# Supplementary note: a three-sided grip on a tRNA-binding domain protein

## The starting design and how it sits

The target is a tRNA-binding domain-containing protein from Actinomycetota, and the sequence used here may be only one domain of it. All structures and binding outcomes below come from computation; none has been measured in a laboratory.

Target sequence: MADPSSPAVHPDRHHLDAASRPFDPARLPPKDEVGAAGFFALDLRVGRVTDVEAFPEARDPAWKLTVDFGPHLGTLRTSAKVTNYPAEDLLGRQVVGAVNLGRKRIAGFVSEFLVLGGLEPDGTVRLLEVDGDLAPGSVVG

Starting binder sequence: GIKEVFLGLNKILDSLPDKKDLGAFLEGFLEYIKDMSEEEKEEAYEAYKEFVENYFFPDPWTILN

The binder is a 65-residue minibinder built from helices, and three of its parts touch the target. Helix 1 lies over the target loop P56 to D60. There, the binder's K3, F6 and L7 rest against E57, N10 hydrogen-bonds to the E57 backbone, and D14 forms a salt bridge with R59. F6 also reaches A107 and G108.

Helix 3 runs along the target's K104 to G108 stretch. E50 hydrogen-bonds to the backbone of A107 and G108, while N54 bonds to K104 and to the backbone of R105.

The C-terminal segment completes the grip. D59 pairs with K104, W61 lies among L101, G102, R103, K104, S111 and F113, and T62, I63, L64 and N65 continue past K81, L16, F23, T78, S79 and L114. In each round below, swaps are made on the current lead, which at first is this starting design.

## Helix 1, the C-terminal segment and the loop after helix 1

Round 1 combines F6Q and D14A in helix 1 with I63W in helix 4. The triple variant is predicted to bind far worse, and the starting design remains the current lead. Before the swaps, F6 covers E57, A107 and G108, D14 pairs with R59, and I63 touches L16 while its backbone bonds to K81. The model finds no trustworthy placement for the variant, so its new contacts cannot be read. Replacing an aromatic ring with a polar side chain and removing a charge may both contribute, but the swaps are not separated here.

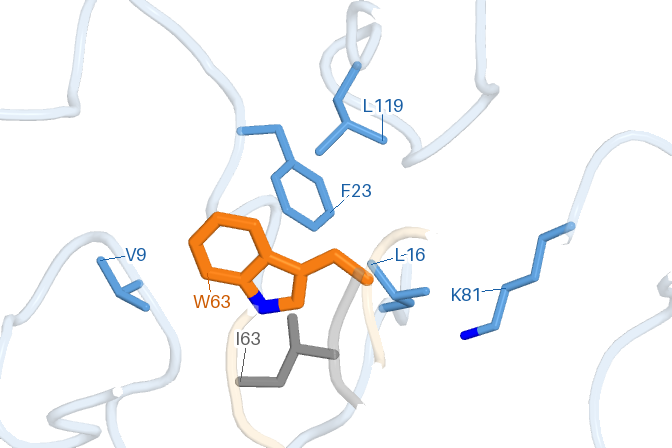
I63W beside target residues V9, L16, F23, K81 and L119, with the old side chain in gray, the new one in orange and the target's residues in blue. These views use one predicted model apiece and draw its polar contacts as dashes; only those that persist from model to model count as bonds in the text.

Round 2 brings together K3S in helix 1, Y55N in helix 3 and D59S in the loop before helix 4. This variant ranks lower, so the lead does not change. S3 still meets E57, now with a hydrogen bond, and N55 trades H15 for R59. S59, however, has little left of the salt bridge D59 made with K104. The binder's E53 picks up a salt bridge to K104, yet W61, I63 and L64 each lose a contact. An uncharged serine cannot replace the charge pair, which is a likely part of the cost, though the group hides each swap's share.

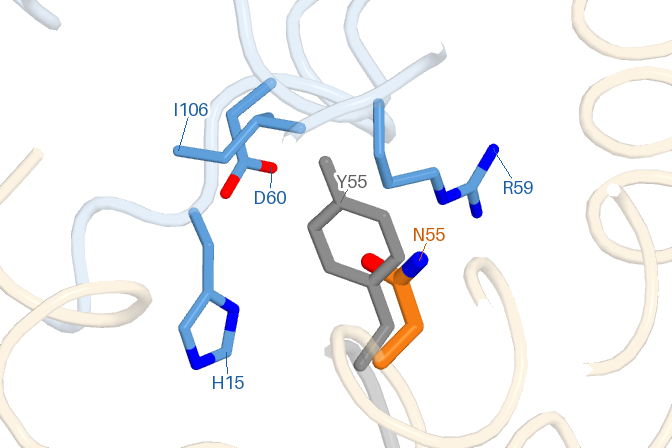
Y55N, shown with target residues H15, R59, D60 and I106.

Round 3 is K19D, in the loop after helix 1. It ranks about level with the current lead and is not carried forward. K19 makes only slight contact with R59, and D19 makes no lasting contact with the target. The swap reverses a charge, but at a site this loosely engaged that seems to matter little.

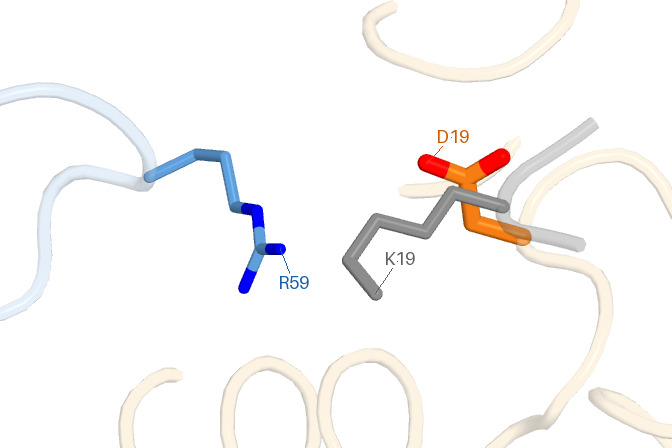
K19D near target residue R59.

## The C-terminal end and the middle of helix 3

Round 4 is N65L, at the binder's last residue. Its predicted binding is about the same as the lead's, and the lead stays in place. N65 hydrogen-bonds to T78 and to the S79 backbone and rests on L114. L65 gives up both of those bonds, keeps L114, adds contact with K104 and S111, and bonds to K81 through its own backbone. Nearby, N54 loses its bond to K104 and W61 loses G102 and S111, while L64 gains L114. The likeliest reading is an even trade of polar contacts for nonpolar ones.

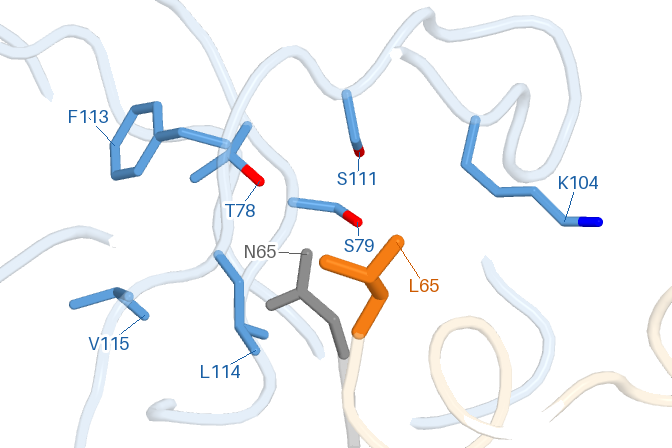
N65L among target residues T78, S79, K104, S111, F113, L114 and V115.

Round 5 is D59N, in the loop before helix 4. The variant is predicted to bind worse and is set aside. D59 holds K104 through a salt bridge, whereas N59 hardly meets that lysine. Asparagine is close to aspartate in size but carries no charge, so the lost attraction to a positive residue is a plausible reason. Contacts also shift further away: F6 leaves E57, I63 leaves L16, and L64 exchanges F23 for L114.

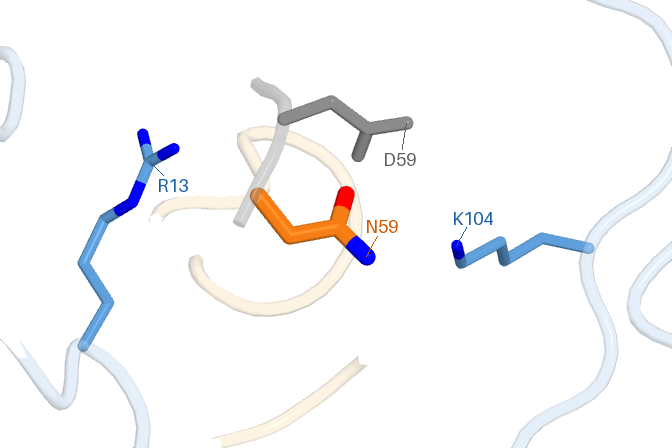
D59N with target residues R13 and K104.

Round 6 is E50L, in helix 3. It ranks lower than the current lead, which is kept. E50 touches R105, I106 and A107, and its side chain hydrogen-bonds to the backbone of A107 and G108. L50 keeps only the contact with R105, and N54 loses its bond to K104 as well. A leucine side chain cannot hydrogen-bond, which probably accounts for at least part of the drop.

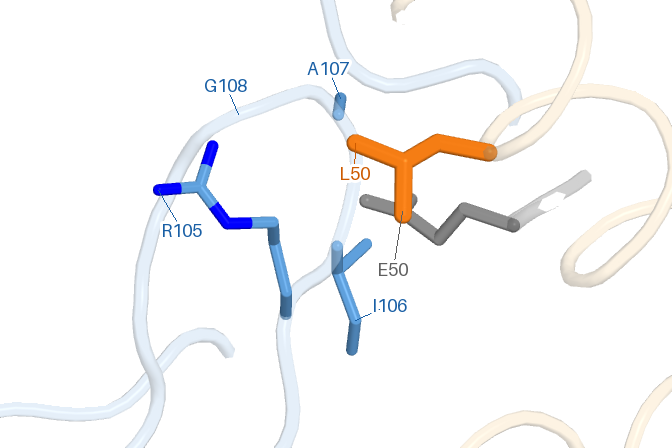
E50L against target residues R105, I106, A107 and G108.

## Helix 1 over the E57 loop

Round 7 joins L7Y and N10D in helix 1 with Y55R in helix 3. The combination ranks far lower, leaving the lead as it was. In the lead, L7 rests on E57, N10 bonds to the E57 backbone and, through its own backbone, to R59, and Y55 lies against H15. The variant has no reliable modelled position, so what replaces these contacts is unknown. One possible factor is that N10D sets a negative charge near the negative E57, but the three swaps cannot be told apart.

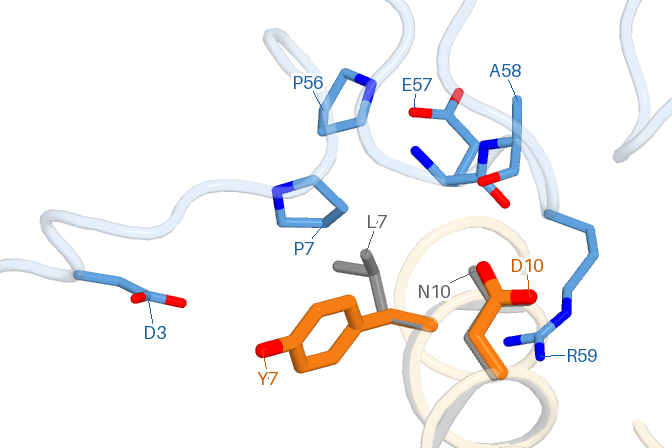
N10D and L7Y, laid onto the earlier design's pose, with target residues D3, P7, P56, E57, A58 and R59.

Round 8 is F6L, in helix 1. This single swap is predicted to bind far worse, and it is not kept. F6 spans E57, A107 and G108, linking the loop beneath helix 1 to the stretch beneath helix 3. With L6, the binder's placement is too uncertain to compare contacts. Leucine is also nonpolar, but it is smaller and has no aromatic ring, so it may cover this junction less fully.

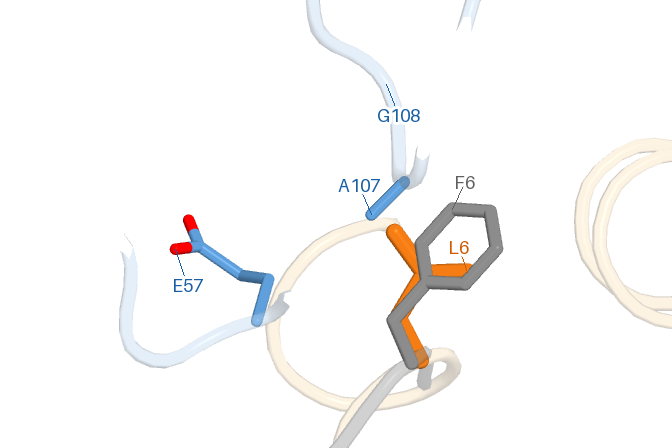
F6L at target residues E57, A107 and G108.

## Helix 3 along K104 to G108

Round 9 is N54D, in helix 3. The swap ranks lower, and the lead stands. N54 bonds both to K104 and to the backbone of R105. D54 forms a salt bridge with K104 but no longer bonds to R105, and the neighbouring E50 loses its contact with I106. The added charge suits the lysine, yet it apparently does not make up for what goes missing beside it.

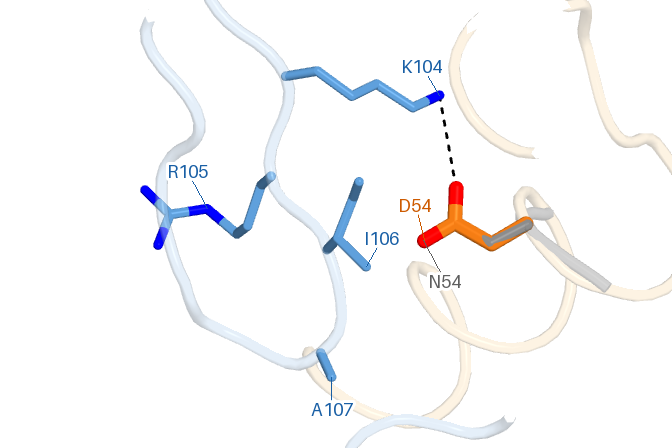
N54D facing target residues K104, R105, I106 and A107.

Round 10 groups D14Q in helix 1, E50L in helix 3 and L64F in helix 4. It is predicted to bind far worse, so nothing is carried forward. D14 pairs with R59, E50 bonds to the backbone of A107 and G108, and L64 touches F23. No confident arrangement emerges for the variant. Two of the swaps remove a negative charge from a contacting position, a plausible source of trouble, while the effect of L64F on its own stays unknown.

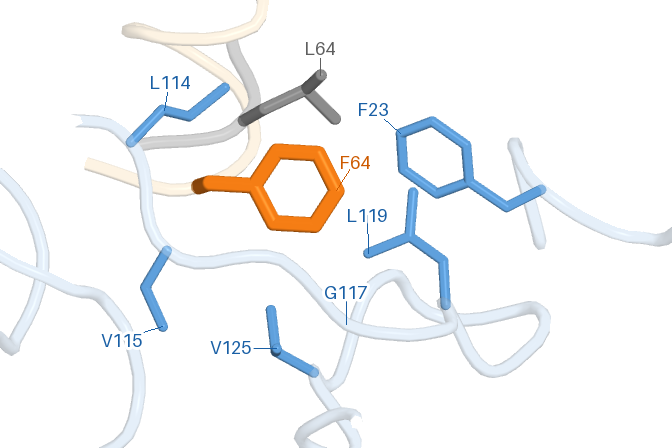
L64F near target residues F23, L114, V115, G117, L119 and V125.

## Helix 1 and the loop that follows

Round 11 is K3F, near the start of helix 1. It ranks below the current lead, which remains. K3 lies against E57; F3 does too, and adds P56. Yet F6 leaves E57 and I63 leaves L16. The swap removes a positive charge beside a negative glutamate, which may outweigh the extra contact with proline.

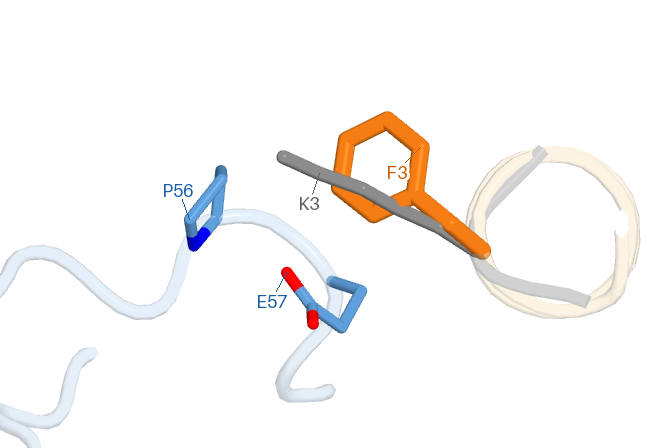
K3F over target residues P56 and E57.

Round 12 is D14L, further along helix 1. The variant is predicted to bind worse and goes no further. D14 makes a salt bridge with R59, while L14 finds no stable partner on the target. F6 also loses E57, and N10 loses its backbone bond to R59. An uncharged leucine cannot pair with arginine, the simplest explanation for the lower rank.

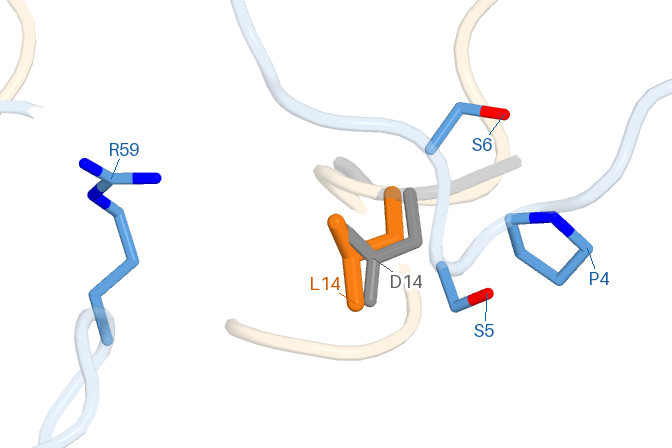
D14L with target residues P4, S5, S6 and R59.

Round 13 is K19Q, in the loop after helix 1. It comes out roughly equal to the lead and does not replace it. Q19 makes faint contact with R59, as K19 does, and also with H14 and H15. Y55 gains a backbone bond to H14, but F6 loses E57 and the binder's K3 comes near the target's K64, which has the same charge. These small changes appear to offset one another.

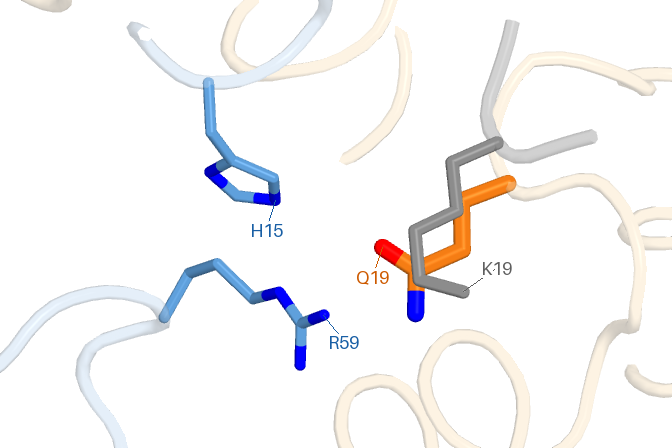
K19Q near target residues H15 and R59.

## Helix 3 at A107 and G108

Round 14 is E50D, in helix 3. It ranks higher and becomes the current lead. D50 keeps the side-chain hydrogen bonds to the backbone of A107 and G108 and still touches A107, though it gives up R105 and I106. N54 now reaches I106, while I63 loses its backbone bond to K81. Aspartate has the same charge as glutamate on a shorter side chain, so a neater fit is a reasonable inference, though the contacts alone do not prove it.

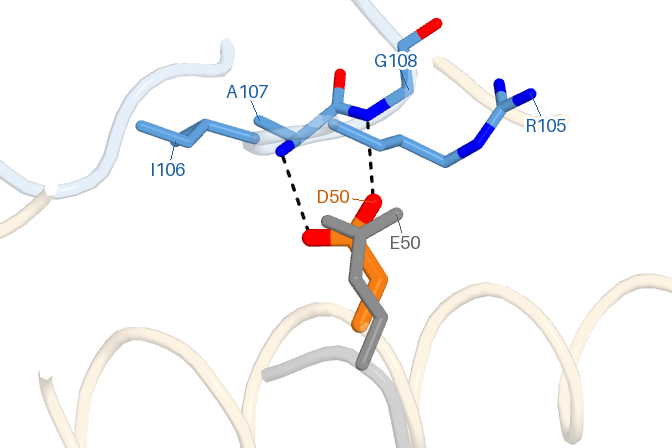
E50D at target residues R105, I106, A107 and G108.

Round 15 unites L7P in helix 1, N54G in helix 3 and F57I in the loop after it. The triple variant is predicted to bind far worse, and the lead with D50 is retained. L7 rests on E57, N54 bonds to K104 and the R105 backbone and touches I106, and F57 has no lasting target contact. The new complex cannot be placed with confidence. Proline tends to disrupt helices and glycine has no side chain to bond with, so either could contribute.

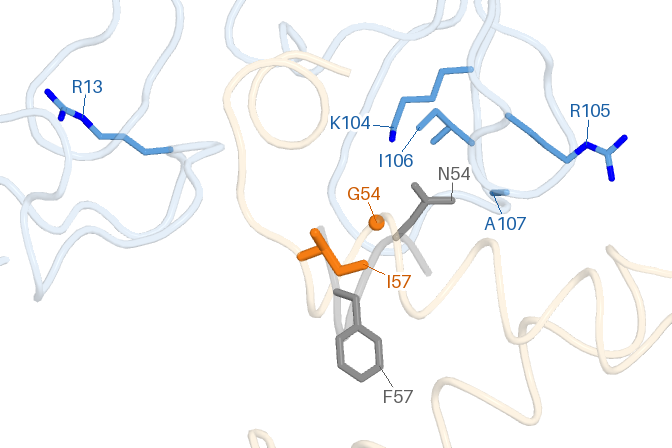
N54G and F57I with target residues R13, K104, R105, I106 and A107.

## Helix 4 beside K81 and I106

Round 16 is T62V, in helix 4. The swap is predicted to bind better and is carried forward. T62 bonds to K81 through its backbone and to K104 through its side chain. V62 keeps the backbone bond, drops the one to K104 and rests on I106 instead. Placing a nonpolar side chain against a nonpolar isoleucine is the probable benefit.

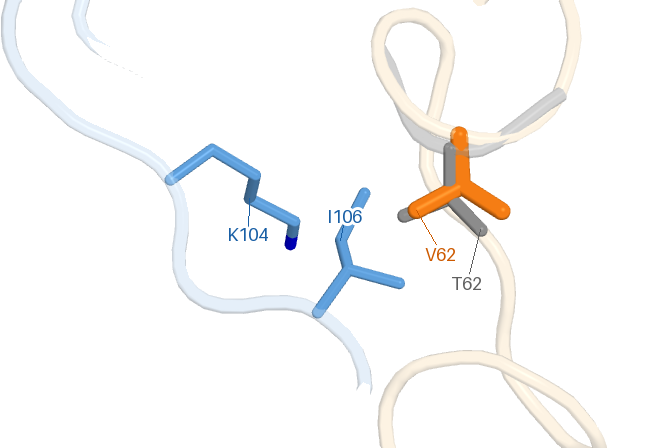
T62V between target residues K104 and I106.

Round 17 is V62I, at the same position. It ranks lower, so V62 stays. I62 has the same contacts as V62, the backbone bond to K81 and the packing on I106, so its own contacts do not explain the result. Elsewhere, F51 loses R59 and N65 loses its bond to T78. Isoleucine is larger than valine, and the site may have little room for the extra bulk.

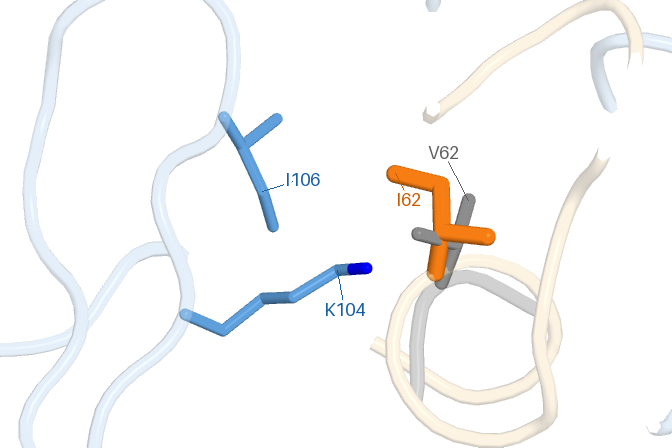
V62I with target residues K104 and I106.

## Helices 1 and 3 around R59

Round 18 pairs L13G in helix 1 with F51Y in helix 3 and adds P60E at the start of helix 4. Together they are predicted to bind better, and the trio becomes the current lead. G13 gives up the contact L13 had with R59, Y51 stays against R59 as F51 did, and position 60 has no lasting target contact before or after. L7 moves from E57 to P56, and the side chain of N10 gains bonds to the backbone of P56 and A58. In exchange, N10 loses its backbone bond to R59 and D14 loses its salt bridge there. The new N10 bonds may help, but the contacts do not show which swap matters.

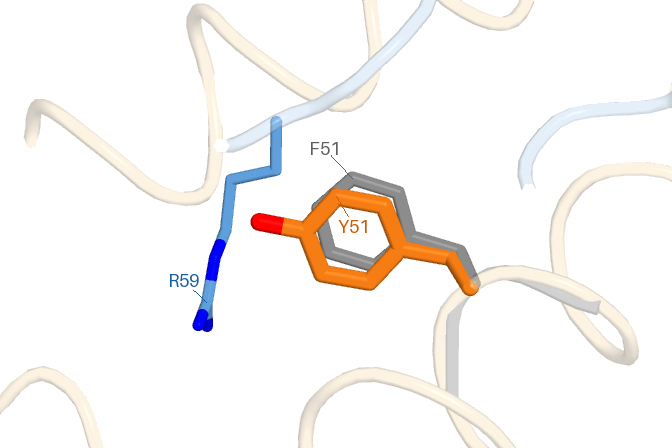
F51Y beside target residue R59.

Round 19 is F6L, now made on this newer lead. It again ranks far lower, and F6 remains. This time the contacts can be read: L6 still meets E57 and A107 but loses G108. N10 loses its bonds to the backbone of P56 and A58, and D50 loses I106. The smaller, non-aromatic side chain probably covers less of this junction.

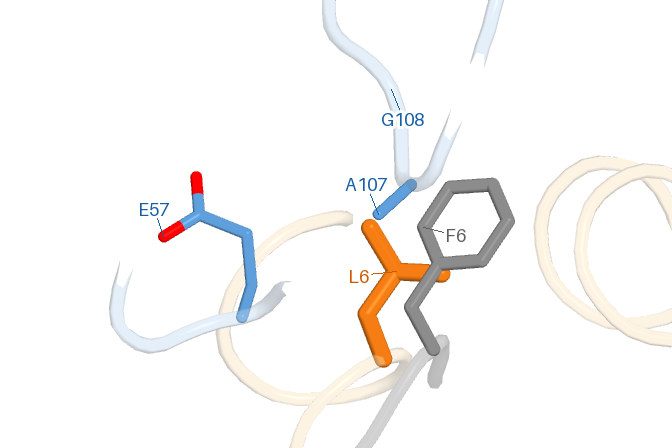
F6L at target residues E57, A107 and G108.

The best design overall is therefore the lead from round 18, which carries L13G, E50D, F51Y, P60E and T62V. It ranks far higher than the starting design, and its modelled interface is confident.

Final binder sequence: GIKEVFLGLNKIGDSLPDKKDLGAFLEGFLEYIKDMSEEEKEEAYEAYKDYVENYFFPDEWVILN

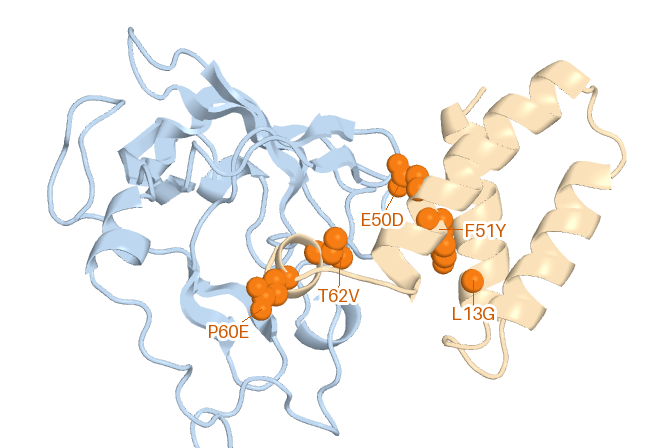
The whole final complex, with the target in pale blue, the binder in pale orange and the side chains that differ from the start as orange spheres.

## What this target wants from a binder

The predictions favor an aromatic side chain at binder position 6, where phenylalanine bridges E57, A107 and G108. Leucine ranks far lower there on two different leads. Beside it, position 3 seems to suit a positive charge near E57: phenylalanine ranks lower, as does serine within a group. Asparagine at position 10 serves the loop backbone well in the model, though its only replacement, aspartate, came with other swaps.

Along the K104 to G108 stretch, small differences count. Position 50 wants a short acid that bonds to the backbone of A107 and G108; aspartate outranks glutamate, and leucine does worse. Position 54 favors asparagine, which serves both K104 and R105, over aspartate. Position 59 favors a negative charge facing K104. Position 62 favors valine, with threonine and isoleucine both ranking lower. W61 has broad contacts around L101 to L114 but was never varied, so its importance is only inferred.

Other positions call for more caution. Leucine at position 14 lowers the predicted rank, yet the final design lacks the D14 salt bridge to R59, so that bond is not indispensable. Positions 19 and 65 tolerate the changes made there. The benefit of G13, Y51 and E60 belongs to the three together. The main things to avoid, as far as these predictions go, are shrinking F6, removing the acids that face K104 and the A107 to G108 backbone, and adding bulk at position 62.